Exploring a minibinder interface on an FMN-binding protein

An arginine sits in a loop of the FMN-binding protein from Cetobacterium, with a lysine right beside it. Nearby, a helical stretch offers two tyrosines and an isoleucine. This is the surface that a 90-residue minibinder covers in the designs below. All structures and binding effects here are inferred by computation, and none has been measured.

Target sequence: MRKLNVSLGIILLGSLAFANLNDGEYRAEQDKYDKRGWKVFLDLKVENQKITGAKFDYVNKEGAYKSQDKAYNEKYKEICNVDVPELASHIEKSFIKTQNPEDIDALAGATESIVQFKVLAKAAMKASENKDKSIVLVNVK

Starting binder: SLAKALGGDPESFYEIMGGTVRKLFQMGLSKNEKAKNIKVDFRKEAKKIYKKSKELTKDESNSEEVVEIFIDVSEEFIEEVIKENLGLNQ

Computed backbone of the complex, before any changes:
Amino acid sequence: MRKLNVSLGIILLGSLAFANLNDGEYRAEQDKYDKRGWKVFLDLKVENQKITGAKFDYVNKEGAYKSQDKAYNEKYKEICNVDVPELASHIEKSFIKTQNPEDIDALAGATESIVQFKVLAKAAMKASENKDKSIVLVNVK
Amino acid sequence: SLAKALGGDPESFYEIMGGTVRKLFQMGLSKNEKAKNIKVDFRKEAKKIYKKSKELTKDESNSEEVVEIFIDVSEEFIEEVIKENLGLNQ
Repeated sequence: MRKLNVSLGIILLGSLAFANLNDGEYRAEQDKYDKRGWKVFLDLKVENQKITGAKFDYVNKEGAYKSQDKAYNEKYKEICNVDVPELASHIEKSFIKTQNPEDIDALAGATESIVQFKVLAKAAMKASENKDKSIVLVNVK
Repeated sequence: SLAKALGGDPESFYEIMGGTVRKLFQMGLSKNEKAKNIKVDFRKEAKKIYKKSKELTKDESNSEEVVEIFIDVSEEFIEEVIKENLGLNQ
């Protein structure tokens, strides 16, 4: 029905911006597959007006998850000392702990993933504020 | 970082990334019983990987994309080494 395309530059919400999150499950995802056939997404769970669940990953056209590609992650970890399941867990835990997408600790090897996460998280939180259960498509550029 | 190593010369790249290149080859070769004992000139292969990775990298500030290109290029040359040493075409 409604698709909110949120192309966010910096959203400095230092004003009164964080309205109450409405309980439920919300999803934001990249609007296009990247050059390697992946879309990044975030599933958000809100309970008692708090973020209690977050799932950050990449999915391809076949429905496979990047975090579960063992051969790729073995090589990625050799280069970066972190792999996709580890960076996703870091992002998810930091987000739930801080309740703020801007307060994700930096992680070497995950800089672009964290940038993409912030775009997705702001979109999913906005959907939660509006009680909009539609999947939000965003440009994560 | 890998992006900085690609911004330098081939010898600087080998000094920084040679150990990683060796480990990637070990991983790739160990998956094929016939290939696991192939002797590899890691300095030569690292220079090939450097040149192709640098050619394909359009935005060195996107560190995760650079890593993805490096993985793809490394696997391409690992496959070539296997084919050349085992007499395989393709």

In the starting model, the binder's fourth helix runs across the site, presenting both acidic and hydrophobic side chains, while its second helix rests against target Lys75 and Glu78. Each variant changes the binder, starting from the running best.

The Asp59Asn variant is predicted to bind more tightly than the starting design and becomes the running best. Neither side chain at this loop position keeps contact with the target. Elsewhere, binder Thr20 settles against target Glu78 and Ile79, and binder Glu65 gains a salt bridge to target Arg36, while binder Lys23 loses one to Glu78. Any benefit of removing the charge seems indirect.

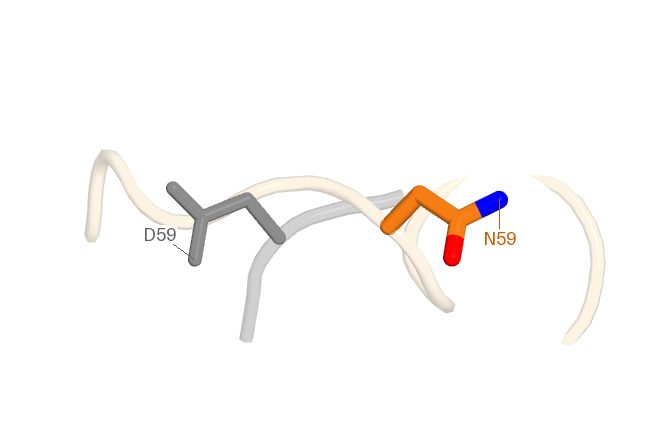
Asp59Asn, with the old binder laid onto the new pose, the old side chain gray and the new one orange; target residues, blue in close-ups, are too distant to appear. In every panel, a dashed line is a polar contact in that particular model; the description keeps to bonds found in a majority of the models.

For Glu75Asp, the computed verdict is an equivalent binder, so the running best stands. The shorter acid on the fourth helix still touches target Lys75 and keeps the salt bridge, suggesting that either length will serve.

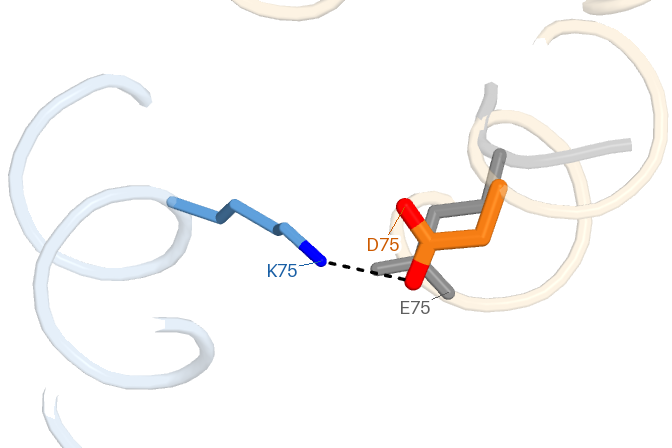
Glu75Asp beside target Lys75.

Against the running best, Glu64Asn is judged far worse in predicted binding. The glutamate on the fourth helix hydrogen-bonds to the backbone of target Glu112 and Ser113, near the start of a helix, where exposed amide groups typically welcome a negative charge. Asparagine is shorter and neutral, which may explain the loss, though the variant cannot be placed reliably on the target.

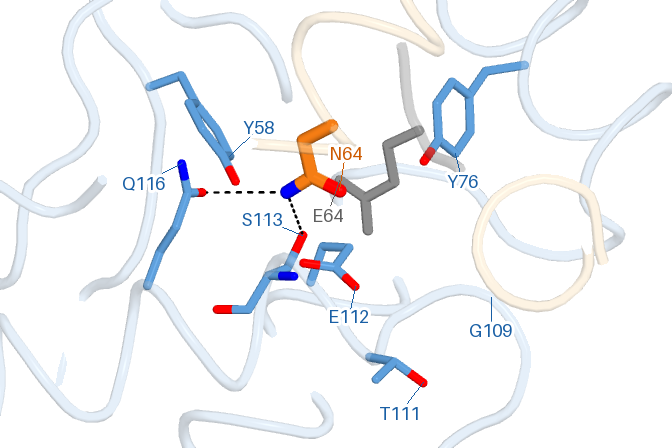
Glu64Asn among target residues including Thr111, Glu112 and Ser113.

Glu68Lys comes out far worse in the modelled comparison. The original glutamate, midway along the fourth helix, forms salt bridges with target Arg36 and Lys66 and a hydrogen bond with target Tyr72. Lysine gives up all of these and brings a positive charge close to Arg36, probably turning attraction into repulsion.

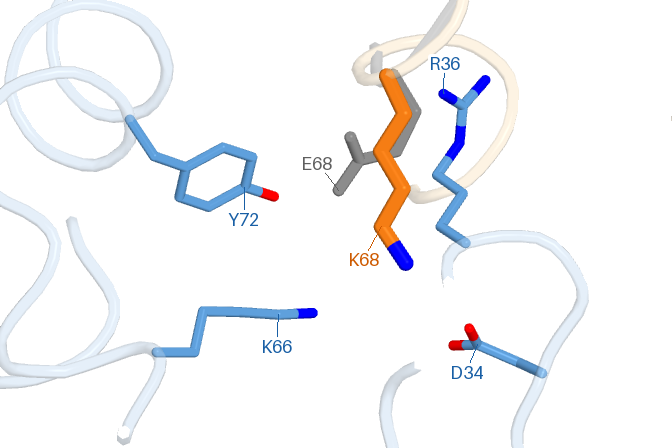
Glu68Lys with target Asp34, Arg36, Lys66 and Tyr72.

For Met27Ile/Glu68Phe, we'd expect much weaker binding than the running best's. On the second helix, isoleucine touches target Glu74 and Glu78 as methionine does. Phenylalanine still lies against target Arg36 and Tyr72 but cannot make the glutamate's salt bridges or hydrogen bond. That is a plausible cause, although the two changes are not separated.

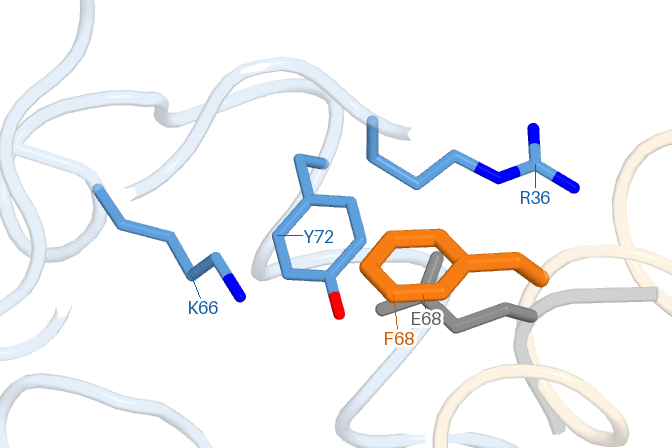
The Glu68Phe change with target Arg36, Lys66 and Tyr72.

The Asn62His/Val67Trp variant is predicted to bind far less tightly. In the running best, the binder's loop residue Asn62 touches target Glu112, and Val67 on its fourth helix nestles among target Tyr76, Ile79 and Cys80. Tryptophan may be too bulky for that space, but with paired changes and no trustworthy pose, the cause stays uncertain.

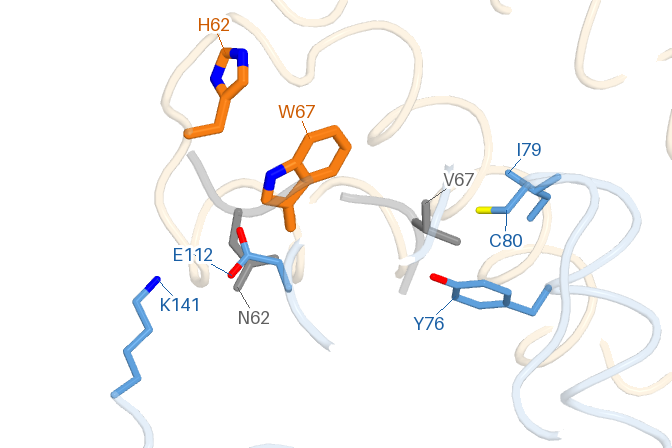
Asn62His/Val67Trp laid onto the earlier pose, with target Tyr76, Ile79, Cys80 and Glu112.

The computed verdict on Asp72Thr is a severely impaired binder. On the fourth helix, the aspartate's salt bridge to target Arg36 gives way to a hydrogen bond from threonine. A neutral hydroxyl appears to be a poor substitute for a charged partner to this arginine.

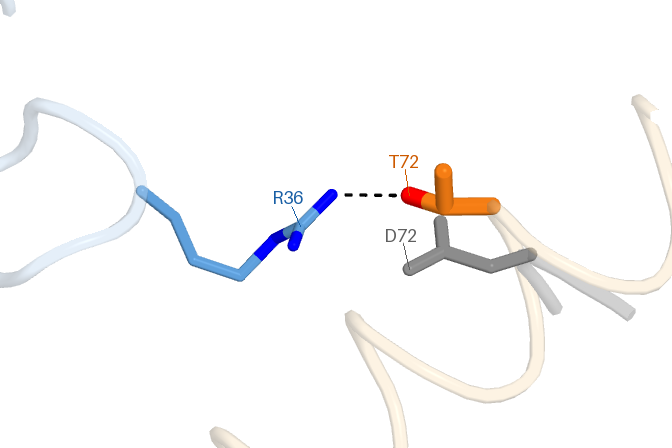
Asp72Thr beside target Arg36.

Ser61Lys/Glu75Asp is judged better in predicted binding, and both changes join the running best. The loop serine has no lasting target contact, while the lysine just grazes target Glu112. Binder Asp75 keeps the salt bridge to target Lys75, and binder Glu64 gains packing against target Ala110 and Ser113. Since Glu75Asp alone makes little difference, the gain probably comes from the lysine or from the pair acting together.

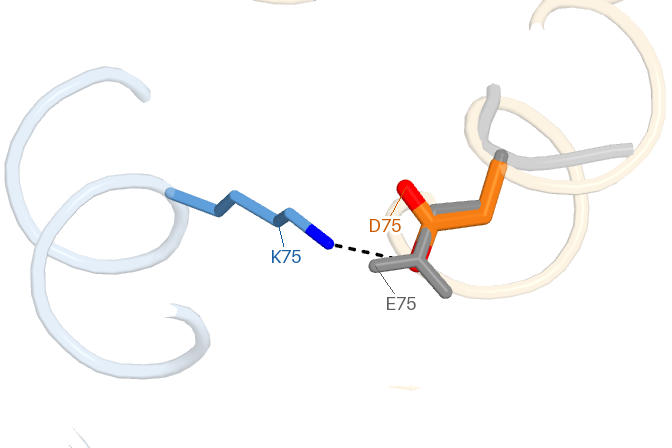
The Glu75Asp change with target Lys75.

Glu65Phe comes out far worse than this new running best in the model. The glutamate, early in the fourth helix, forms salt bridges with target Lys35 and Arg36. Phenylalanine only rests against Lys35, and that packing seems unable to replace the charge pairing.

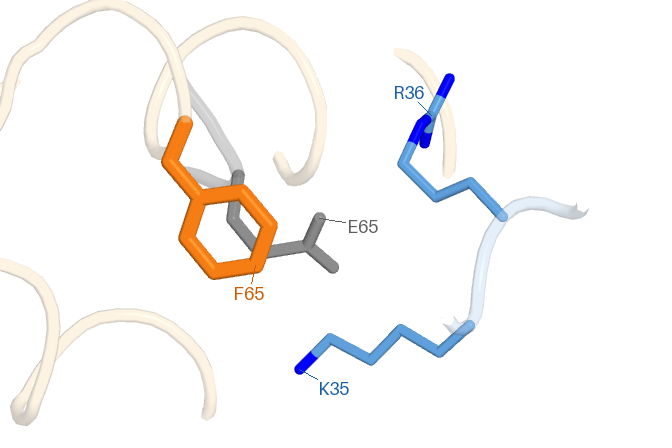
Glu65Phe with target Lys35 and Arg36.

With Glu68Tyr, we'd expect binding to be much weaker. Tyrosine keeps contact with target Arg36 and Tyr72, but the hydrogen bond to Tyr72 and the salt bridge to target Lys66 disappear. The binder also shifts, and its Glu64 loses a hydrogen bond to the backbone of target Thr111. A large neutral ring may disturb more than its immediate neighbors.

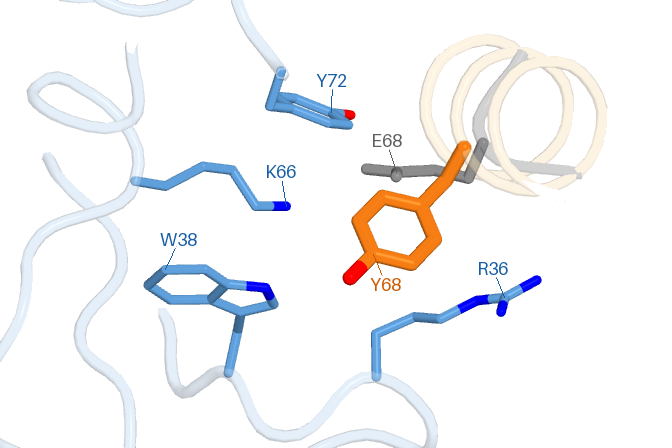
Glu68Tyr with target Arg36, Trp38, Lys66 and Tyr72.

The Glu68Asp variant is predicted to bind more tightly and becomes the running best. Aspartate preserves the packing against target Arg36 and Tyr72 and the hydrogen bond to Tyr72, while its salt bridge goes to Arg36 instead of target Lys66. The shorter side chain may hold the same charge in a better spot for the arginine.

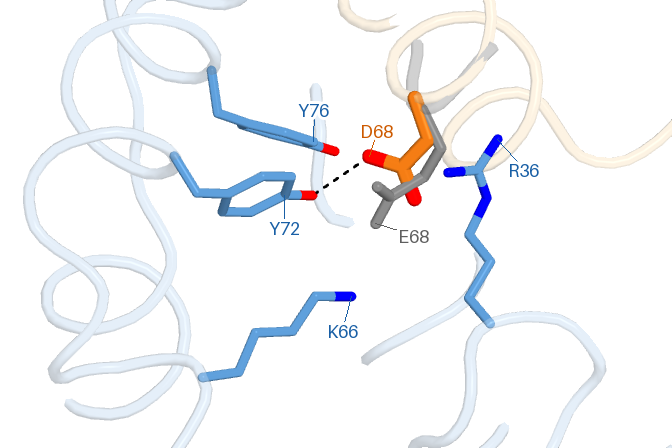
Glu68Asp with target Arg36, Lys66, Tyr72 and Tyr76.

For Met27Arg, the modelled verdict is an equivalent binder, and methionine stays. Its packing against target Glu74 and Glu78 is exchanged for a salt bridge to Glu78, which binder Lys23 now pairs with too. The added attraction may simply offset the lost packing.

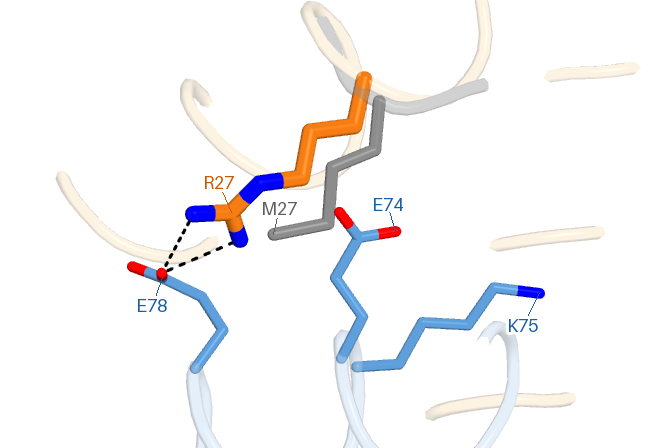
Met27Arg with target Glu74, Lys75 and Glu78.

Asp68Val is judged far worse in predicted binding. No dependable pose emerges, but valine has no means of making the aspartate's salt bridge to target Arg36 or its hydrogen bond to target Tyr72. Every variant lacking an acid here fares badly, which points to a need for negative charge.

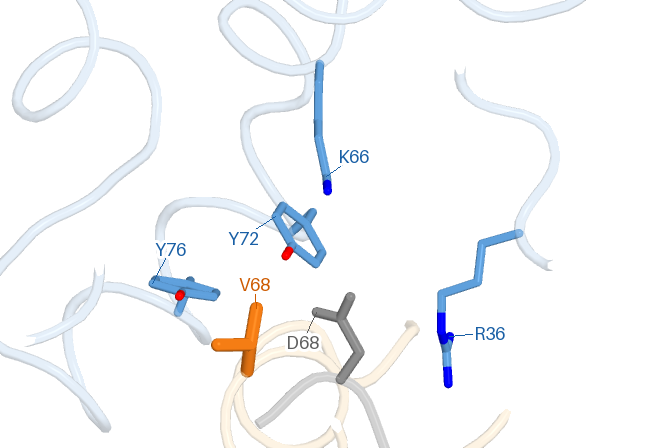
Asp68Val laid onto the earlier pose, with target Arg36, Lys66, Tyr72 and Tyr76.

Asp72Glu comes out about level with the running best in the model and is not kept. Both acids form the salt bridge with target Arg36. Set beside the threonine result, this suggests that charge matters more than length at this position.

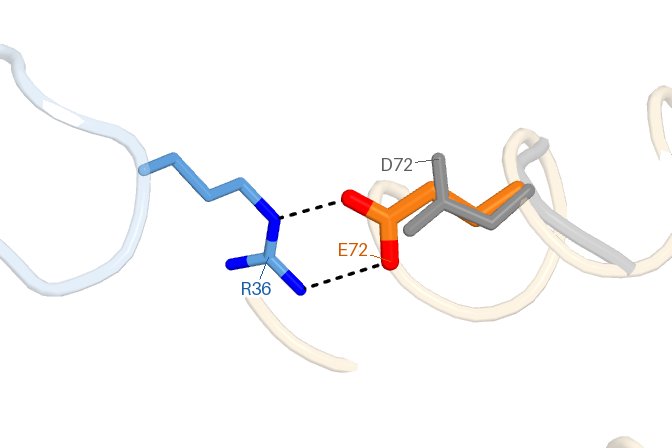
Asp72Glu beside target Arg36.

For Ile71Val, we'd expect weaker binding. From the fourth helix, isoleucine reaches target Tyr72, Lys75, Tyr76 and Ile79, whereas valine reaches only Lys75. Trimming a single carbon apparently leaves this largely hydrophobic patch underfilled.

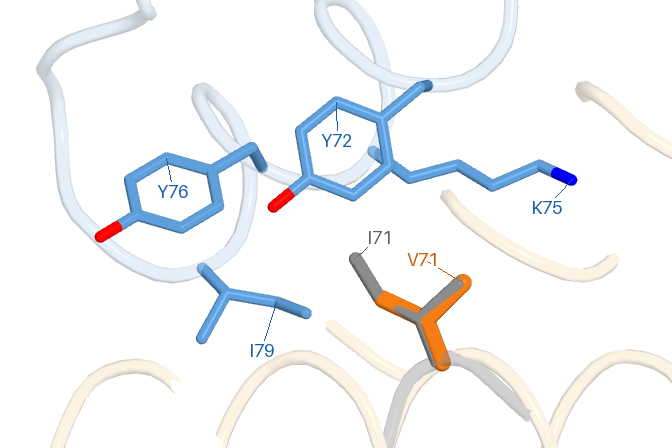
Ile71Val among target Tyr72, Lys75, Tyr76 and Ile79.

The Thr20Asn/Asn62His variant is predicted to bind far less tightly. Threonine on the second helix sits against target Glu78 and Ile79, which asparagine hardly reaches, and binder Leu2 also loses touch with Ile79. The histidine keeps contact with target Glu112 and adds a hydrogen bond. Lost packing could explain the drop, but histidine also appears in an earlier losing pair, so either change may contribute.

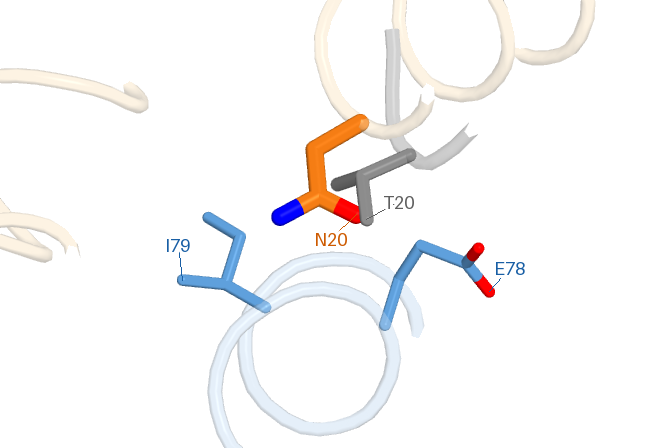
The Thr20Asn change with target Glu78 and Ile79.

The computed verdict on Phe70Tyr/Asp72Glu is an impaired binder. Both fourth-helix positions keep their partners, the ring against target Ile79 and the acid with target Arg36. As Asp72Glu alone is roughly neutral, suspicion falls on the added hydroxyl or the combination. The direct contacts don't explain it, though binder Glu64 loses its hydrogen bond to the backbone of target Thr111.

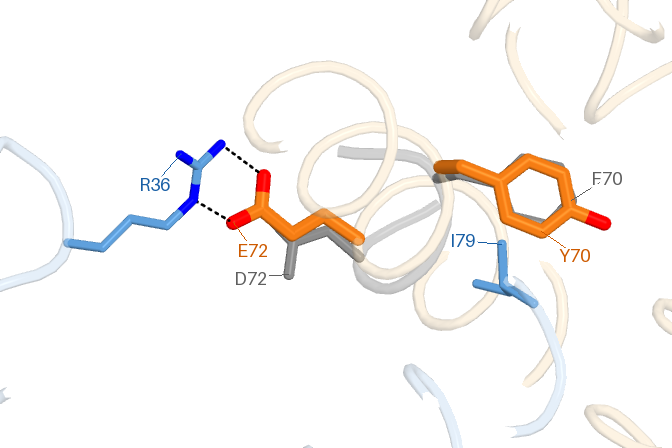
Phe70Tyr/Asp72Glu with target Arg36 and Ile79.

Asn62Asp is judged equivalent in predicted binding, so asparagine stays. Aspartate still touches target Glu112, now with two negative charges close together. The binder's loop may be exposed or flexible enough to soften the repulsion.

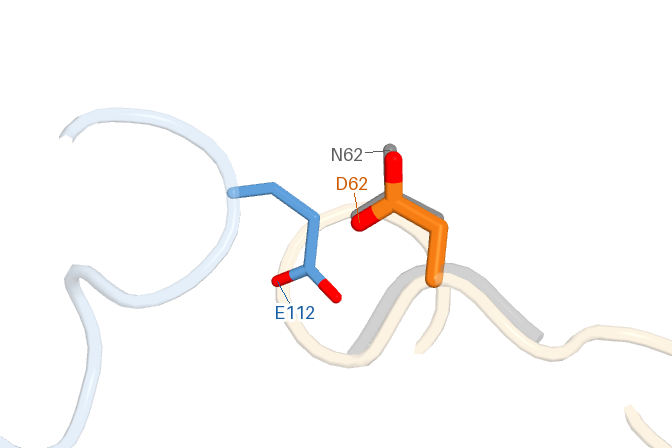
Asn62Asp beside target Glu112.

Thr20His/Asp72Trp comes out far worse in the modelled comparison. Histidine keeps the packing against target Glu78 and Ile79 and adds hydrogen bonding to Glu78. Tryptophan leans on target Arg36 without the aspartate's salt bridge, and binder Glu65 and Asp68 end up near the like-charged target Asp34. Losing the acid would fit the Asp72Thr result, although neither change is tested alone.

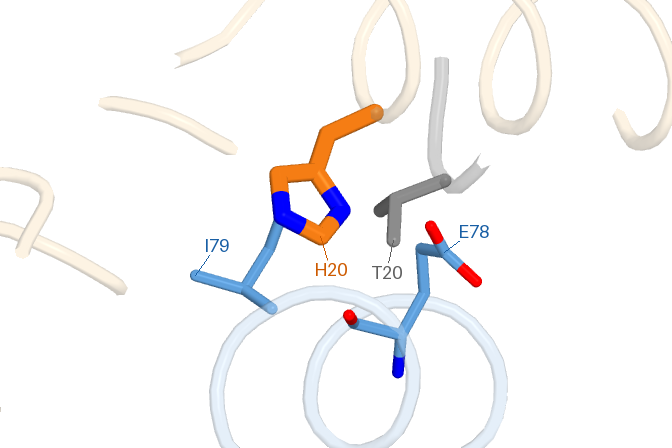
The Thr20His change with target Glu78 and Ile79.

The best design overall carries Asp59Asn/Ser61Lys/Glu68Asp/Glu75Asp. It is predicted to bind far better than the start, and its interface is modelled with confidence.

Final binder: SLAKALGGDPESFYEIMGGTVRKLFQMGLSKNEKAKNIKVDFRKEAKKIYKKSKELTKNEKNSEEVVDIFIDVSDEFIEEVIKENLGLNQ

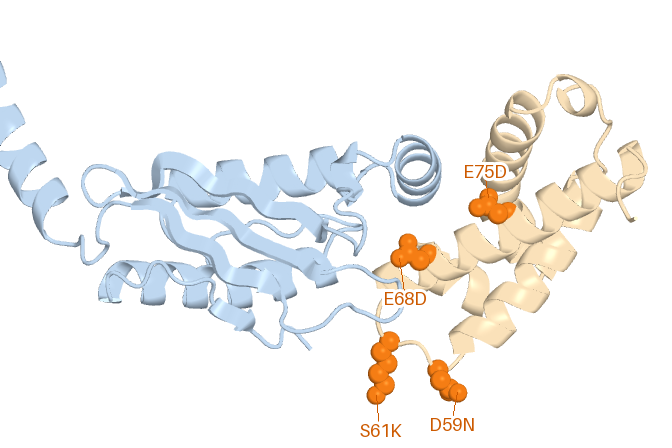
The final complex, with the target pale blue, the binder pale orange and side chains that differ from the start as orange spheres.

The predictions favor a binder whose fourth helix brings acids to the target's Lys35 and Arg36 loop: glutamate at binder position 65, aspartate in preference to glutamate at 68, and either acid at 72. They also favor glutamate at binder position 64, to meet the target backbone from Thr111 to Ser113, and accept either acid at 75, opposite target Lys75.

Alongside these charges, the models favor close hydrophobic packing around target Tyr76 and Ile79. Isoleucine at binder position 71 has the clearest support, while the case for binder Val67, Phe70 and Thr20 rests on paired changes. The binder's loop does well with Asn59 and, in company with Asp75, Lys61. The changes to avoid, on these predictions, are shrinking binder Ile71 and, above all, giving up the negative charge at binder positions 64, 65, 68 or 72.